Biochemist: The target is a cysteine-rich CPCC domain-containing protein from Actinomycetes, possibly just one domain of it: MSETLRSNERYREGSCPCPCCGYLVHDSPPGSYDICRVCFWEDDLVQLRWPWYIDGANSESLVEAQNQYCTDIHAGRSRLSKWFAKKGPLKESEFRPIDPEIDNFDSVHDTKYEWPKDNTLLYWWRSSFWMRNE

The starting nanobody, numbered sequentially like the target, is: QVQLVESGGGLVQPGGSLRLSCAASRSISGLLRMGWYRQAPGKERESVASHFRGYPTYYADSVKGRFTISRDNAKNTVYLQMNSLKPEDTAVYYCTTLRLETLEQSWGQGTQVTVSS

This is the structural model for those sequences.
């Protein structure tokens, strides 16, 4: 009864990307606390809002996790990640790691900004990023 | 929704002291951040003092050593002790909190501090 169709199937694509690796793995907007099946980043909204914050749901900050993920890929140490690039969910095509020189994030102590009502506005790589013009 | 009410402002001479209070309508035991900012006429808001969970307490350079943020959980109150006040400290002072579990952000209506001879 098992068929060869499984060898050609991709994983079901989620509607929202993991902010660490960019793969479309989540069915919920940011803040779900779901664990990305590609890079194992837990979806903590505070660590997305402030990407250098440590000891949230993840011990590492988002920026640290991104750097570790990129290092592992360049070194060829993640065979499961290579499999996911071929068979897994799609990576959002415009995704990139945070670049502190062009991506504007406020300090945890800067109280002048309200949280966006739509947390997908926290995706720094998109033109809709809420602090684009700051 | 949490309400924050500031009090303790007023007119004081240079070198004097004031303690600002920020009474919260709900418990302040679960804060991710508590802080004070100020705005003088014609100037942008500036953060004065704040505490964010897991970080050292922040003070703006202009107030460091003179101002102290604190809280009393039993009274649901955040404080700003202001010593050695200078005319440049004249502003409306606002309290703000951010709760850890709900990410609910709150601001007060402000209290005026005027430092003048």
């Amino acid at each position: 009864m098992s068929e060869t169709l499984r060898s050609n199937e991709r994983y079901r694509e989620g509607s929202c990307p993991c902010p660490c690796c960019g793969y479309l793995v989540h069915d919920s907007p940011p803040g779900s606390y779901d664990i990305c099946r590609v890079c194992f980043w837990e979806d903590d909204l505070v660590q997305l809002r402030w990407p250098w914050y440590i000891d949230g749901a993840n011990s590492e900050s988002l920026v640290e996790a991104q750097n570790q993920y990129c290092t592992d890929i360049h070194a060829g140490r993640s065979r499961l990640s290579k499999w996911f690039a071929k068979k897994g969910p799609l990576k959002e095509s415009e995704f990139r790691p945070i670049d502190p020189e062009i991506d504007n994030f406020d300090s945890v102590h800067d109280t002048k900004y309200e949280w966006p009502k739509d947390n997908t506005l926290l995706y720094w790589w998109r033109s809709s990023f809420w602090m684009r013009n700051e | 929704q949490v309400q924050l009410v500031e009090s303790g402002g007023g007119l004081v001479q240079p070198g004097g002291s004031l303690r600002l209070s920020c009474a919260a309508s709900r418990s302040i035991s679960g804060l991710l951040r508590m802080g004070w900012y100020r705005q003088a006429p014609g100037k942008e808001r500036e953060s004065v003092a704040s505490h964010f969970r897991g970080y050292p307490t922040y003070y703006a350079d202009s107030v460091k050593g003179r101002f102290t943020i604190s809280r009393d959980n039993a009274k649901n109150t955040v404080y700003l002790q202001m010593n050695s006040l200078k005319p440049e400290d004249t502003a409306v002072y606002y309290c703000t909190t951010l709760r850890l579990e709900t990410l609910e952000q709150s601001w007060g209506q402000g209290t005026q501090v005027t430092v003048s001879s």

Structural biologist: Every structure and effect we discuss comes from a computed model of the interface, not from measurement.

Biochemist: What does Y58S, in the nanobody's CDR2, do?

Structural biologist: It is predicted to be strongly deleterious. Tyr58 packs against the target's His109, and with serine the model cannot place the nanobody reliably. Serine is probably too small to cover the histidine ring. The starting design remains the running best.

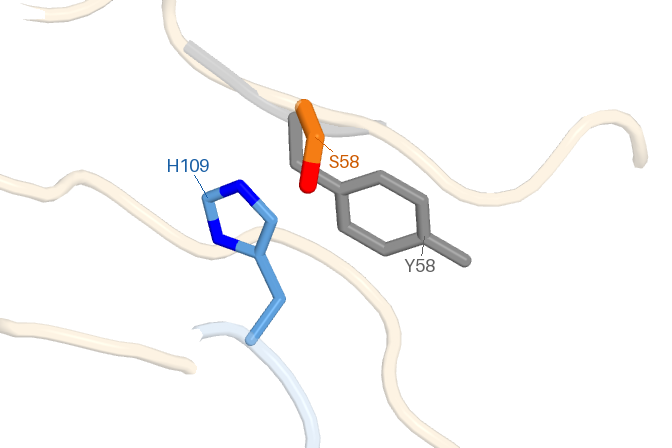
Y58S overlaid on the earlier pose near target His109, with the old side chain gray, the new one orange and target residues blue. Here and below, any dashes link polar atoms that lie close in one sampled model; only those that persist from model to model count as bonds in the text.

Biochemist: And leucine at that position, Y58L?

Structural biologist: This candidate ranks higher and becomes the running best. Leu58 still rests against His109, which suggests that the site needs nonpolar bulk but not an aromatic ring. Other contacts shift too. The nanobody's Tyr37 gains a hydrogen bond to the His109 backbone as Ser47 loses one, and Tyr37 and Gln105 take over from Arg33 and Thr96 in packing against target Thr111.

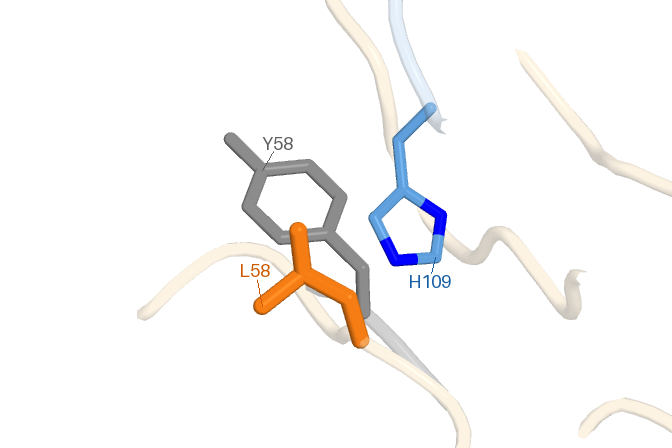
Y58L beside target His109.

Biochemist: With Leu58 in place, how does S50E in CDR2 fare?

Structural biologist: It ranks far lower. The nanobody's Ser50 both touches and hydrogen-bonds to His109, whereas the glutamate variant has no dependable docking arrangement. Glutamate can accept a hydrogen bond from histidine, but a long, charged side chain may not fit where a small hydroxyl does. Serine stays.

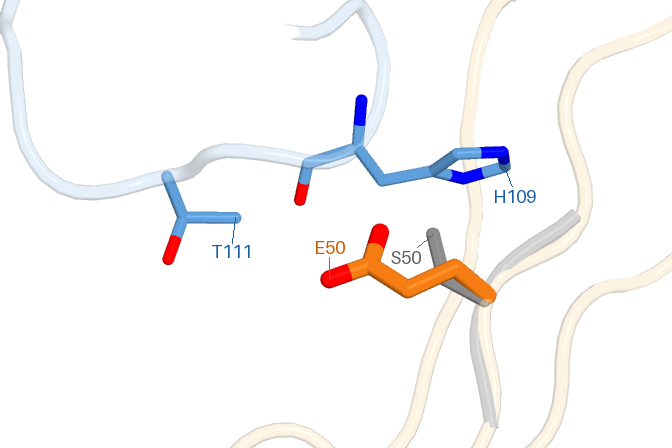
S50E overlaid on the earlier pose, with target His109 and Thr111.

Biochemist: What about the charge reversal R99E in CDR3?

Structural biologist: The prediction is strongly deleterious, with no convincing complex, so we keep arginine. Arg99 makes no consistent contact with the target, so the contacts don't explain this result. An effect on loop shape or overall charge is possible, but that is speculation.

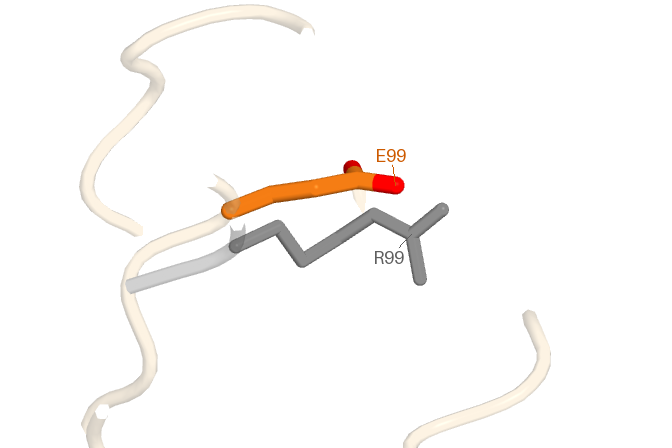
R99E overlaid on the earlier pose, with no target residue close enough to draw.

Biochemist: How does R33L in CDR1 compare with the running best?

Structural biologist: Far lower in rank. The nanobody's Arg33 hydrogen-bonds to the backbone of target Val108 and Asp110 and lies against His109. Leucine's side chain cannot donate hydrogen bonds, which plausibly explains why the model no longer settles on a binding mode. The mutation is dropped.

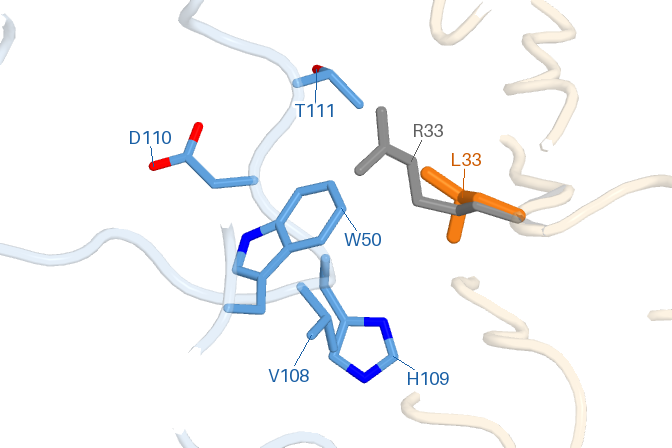
R33L overlaid on the earlier pose, with target Trp50 and Val108 through Thr111.

Biochemist: And T96D, at the base of CDR3?

Structural biologist: That is predicted to be highly deleterious, and it is not kept. Thr96 only grazes the target's Thr111, yet with aspartate the nanobody's placement becomes uncertain. So faint a contact explains little. Perhaps a charge is costly in a partly sheltered spot, or the strand prefers a branched residue like threonine.

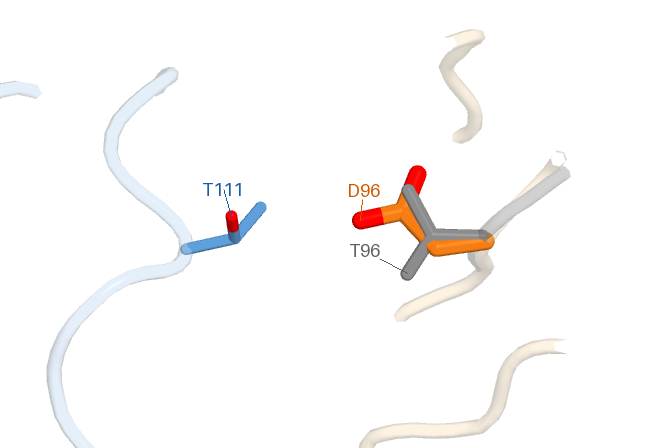
T96D overlaid on the earlier pose, with target Thr111.

Biochemist: What happens with Y55E in CDR2?

Structural biologist: It is predicted to be beneficial, giving a new running best with Y58L/Y55E. The nanobody's Tyr55 packs against target Tyr53 and Val108, while glutamate only brushes them. No new contact accounts for the gain. The aromatic ring is evidently dispensable in the model, and this may be an edge position where a well-solvated side chain is comfortable.

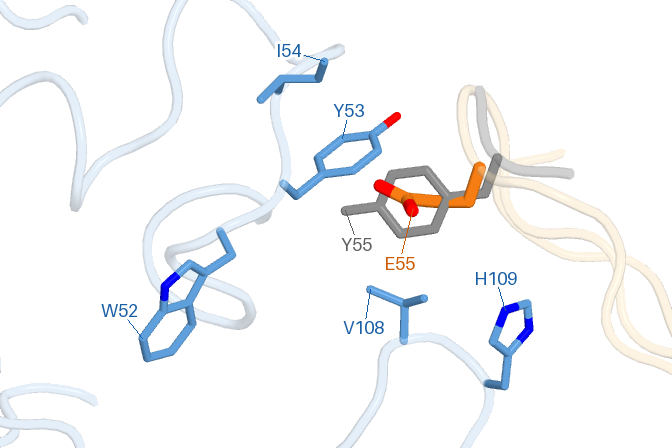
Y55E with target Trp52, Tyr53, Ile54, Val108 and His109.

Biochemist: How does R33L behave now that Glu55 is present?

Structural biologist: Again it ranks far lower and is discarded. Arg33 still holds the backbone of Val108 and Asp110 in the running best, and leucine again leaves no trustworthy pose. The mutation at 55 does not appear to relieve the need for those hydrogen bonds.

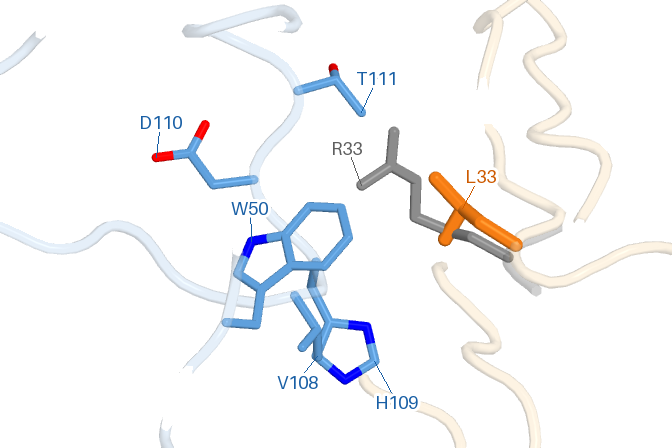
R33L with target Trp50 and Val108 through Thr111.

Biochemist: What is the effect of L98H in CDR3?

Structural biologist: A strongly deleterious one is predicted. The nanobody's Leu98 sits against the target's Trp50, and the histidine variant cannot be docked with confidence. A flat, polar ring may be a poor replacement for leucine's shape against the tryptophan. Leu98 is retained.

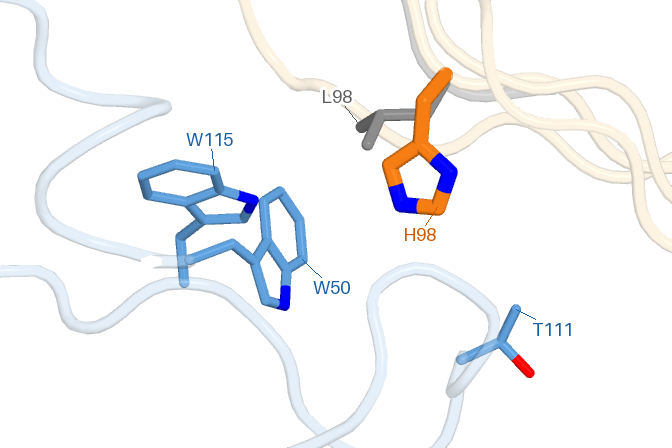
L98H overlaid on the earlier pose, with target Trp50, Thr111 and Trp115.

Biochemist: And isoleucine there, L98I?

Structural biologist: It also ranks far lower, without a reliable complex, so leucine stays. Isoleucine matches leucine in size and is just as hydrophobic, but it branches closer to the backbone. Taken with histidine, this suggests that exact shape matters, either for meeting Trp50 or for holding the loop.

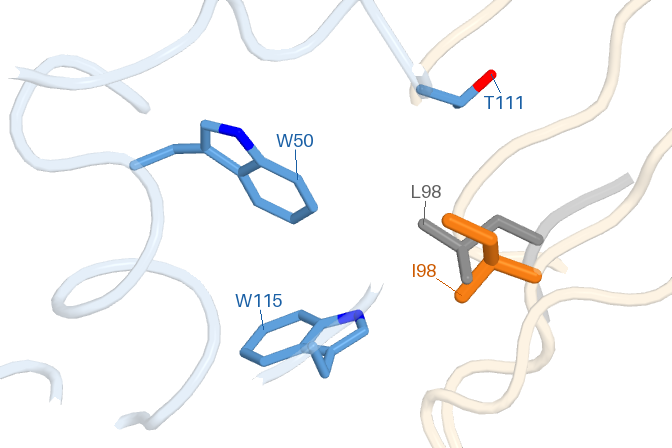
L98I with target Trp50, Thr111 and Trp115.

Biochemist: Back in CDR1, what does R33D do?

Structural biologist: The candidate falls far below the running best in rank and is set aside. Arginine offers donors to the backbone at Val108 and Asp110. Aspartate is short, offers acceptors instead and would bring negative charge toward Asp110. That mismatch could be why no clear pose emerges.

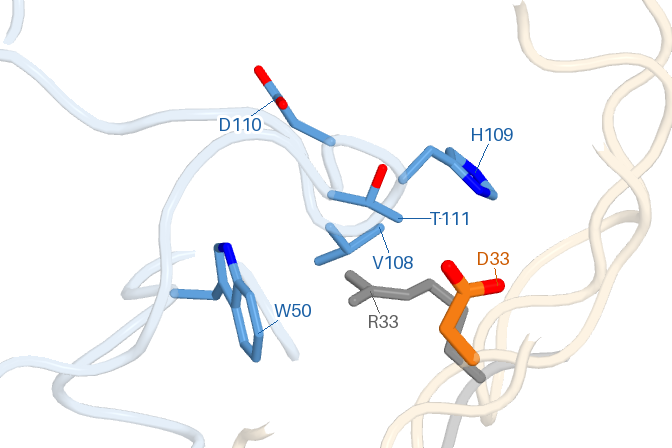
R33D overlaid on the earlier pose, with target Trp50 and Val108 through Thr111.

Biochemist: How about F52P in CDR2?

Structural biologist: It is predicted to be severely deleterious. The nanobody's Phe52 nestles against target Trp50, Tyr53 and Val108, a hydrophobic patch well suited to an aromatic ring. With proline, the binding geometry is unresolved. Proline has far less reach and also constrains the backbone, and either could contribute. We keep phenylalanine.

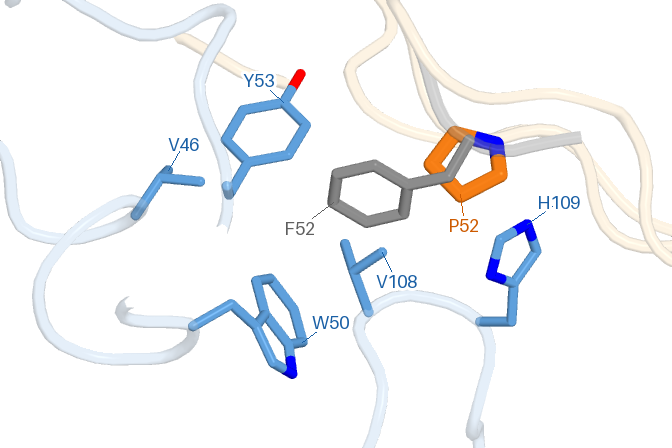
F52P with target Val46, Trp50, Tyr53, Val108 and His109.

Biochemist: What comes of L103K in CDR3?

Structural biologist: It ranks higher, so the running best now carries Y58L/Y55E/L103K. Leu103 packs against target Leu45 and Trp115. Lysine gives up Leu45 but keeps Trp115, and adds hydrogen bonds to Asn119 and to the backbone of Pro116 and Lys117. Its hydrocarbon stem can lie along the tryptophan while its amino group reaches polar partners, a likely source of the gain.

Elsewhere, the nanobody's Leu32 picks up Trp115 and Phe52 picks up Val46. There are apparent costs too: Tyr37 loses its bond to the His109 backbone, and the nanobody's Glu55 comes close to the target's like-charged Asp55.

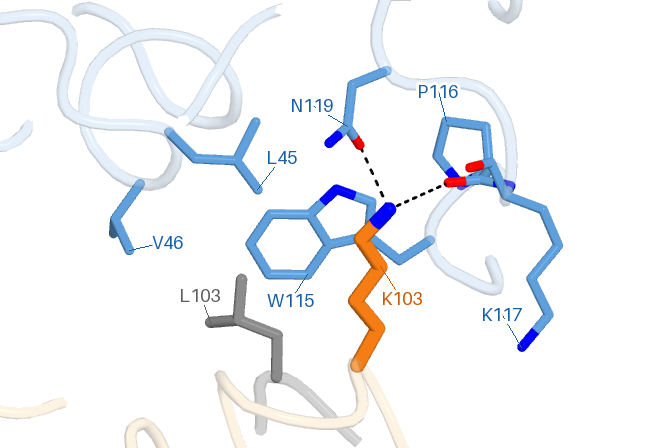
L103K with target Leu45, Val46, Trp115, Pro116, Lys117 and Asn119.

Biochemist: And if that lysine becomes isoleucine, K103I?

Structural biologist: The predicted effect is deleterious, and lysine stays. Ile103 packs against Leu45 and Trp115 as leucine does, but loses the hydrogen bonds to Pro116, Lys117 and Asn119. The accompanying shifts reverse as well: Tyr37 regains its bond, the acidic pair separates, and Leu32 and Phe52 lose their added contacts. Both nonpolar residues rank below lysine, which supports a role for its polar tip.

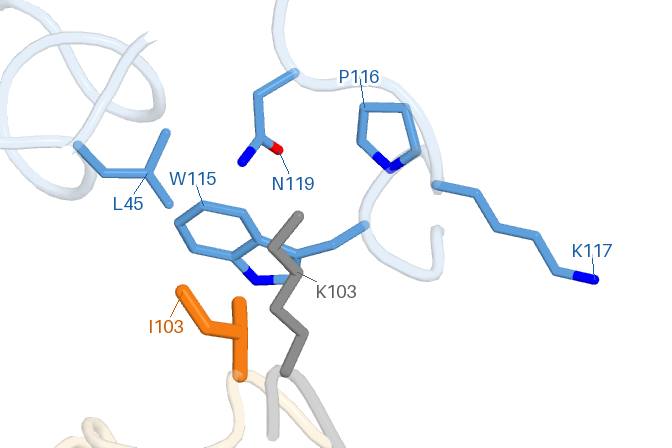
K103I with target Leu45, Trp115, Pro116, Lys117 and Asn119.

Biochemist: Where does R33N rank?

Structural biologist: Far lower, so arginine is kept. In the running best, Arg33 bonds to the Val108 backbone and packs against His109, while asparagine yields no credible pose. Asparagine can donate hydrogen bonds, but it is short and uncharged. Alongside leucine and aspartate, it suggests that this site needs arginine's reach, its positive charge or both.

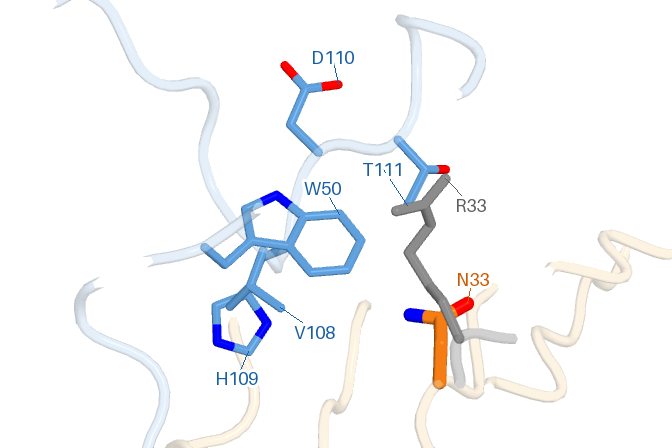
R33N with target Trp50 and Val108 through Thr111.

Biochemist: And F52V in CDR2?

Structural biologist: This mutation is predicted to be deleterious and is not adopted. Valine keeps target Tyr53 and Val108 and touches His109, but loses Val46 and Trp50. The nanobody's Leu32 also slips off Trp115 and Lys103 loses its bond to the Lys117 backbone, although Glu55 moves away from Asp55. As with proline, a smaller side chain seems unable to span the patch.

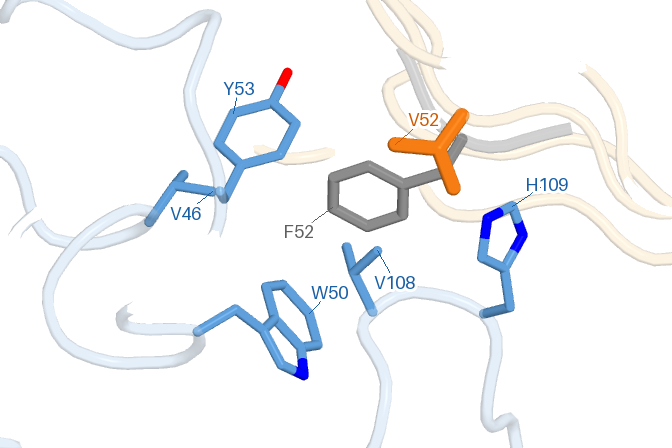
F52V with target Val46, Trp50, Tyr53, Val108 and His109.

Biochemist: Which design is best overall?

Structural biologist: The one carrying Y55E/Y58L/L103K, which ranks far higher than the start and has a confidently predicted interface: QVQLVESGGGLVQPGGSLRLSCAASRSISGLLRMGWYRQAPGKERESVASHFRGEPTLYADSVKGRFTISRDNAKNTVYLQMNSLKPEDTAVYYCTTLRLETKEQSWGQGTQVTVSS

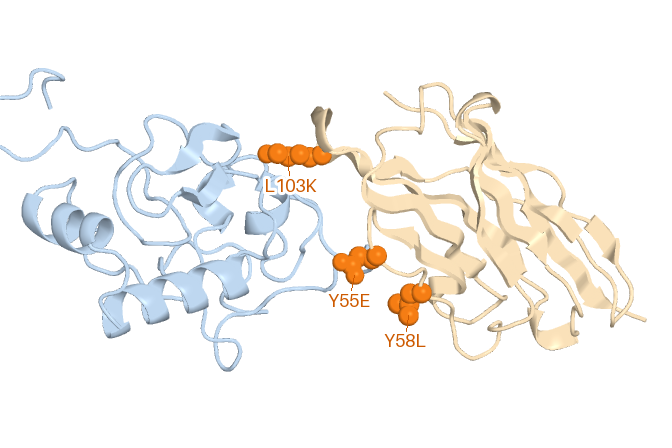
The whole final complex, with the target pale blue, the nanobody pale orange and the side chains that differ from the start as orange spheres.

Biochemist: So what does this target want from a binder?

Structural biologist: The predictions favor a close fit along target Val108 to Thr111. That means a long, positive donor at nanobody position 33 for the backbone, with a small hydroxyl at 50 and nonpolar bulk at 58 against His109. Tyr37 and Gln105 hydrogen-bond to Thr111, though neither is varied here.

They also favor a large aromatic residue at 52 to span target Val46, Trp50, Tyr53 and Val108, while the unvaried Arg53 bonds to Tyr53. Near target Trp115, where the nanobody's Leu32 and Leu100 pack, lysine at 103 is preferred for combining packing with hydrogen bonds to Pro116, Lys117 and Asn119. Glutamate is favored over tyrosine at 55, despite the nearby target Asp55.

The predictions argue against replacing Arg33 with shorter residues, shrinking Phe52, putting serine at 58 or returning to a nonpolar residue at 103. They also disfavor the acidic residues tried at 50, 96 and 99. Leu98 is best left alone: it is not among the final model's main contacts, yet even isoleucine there ranks far lower.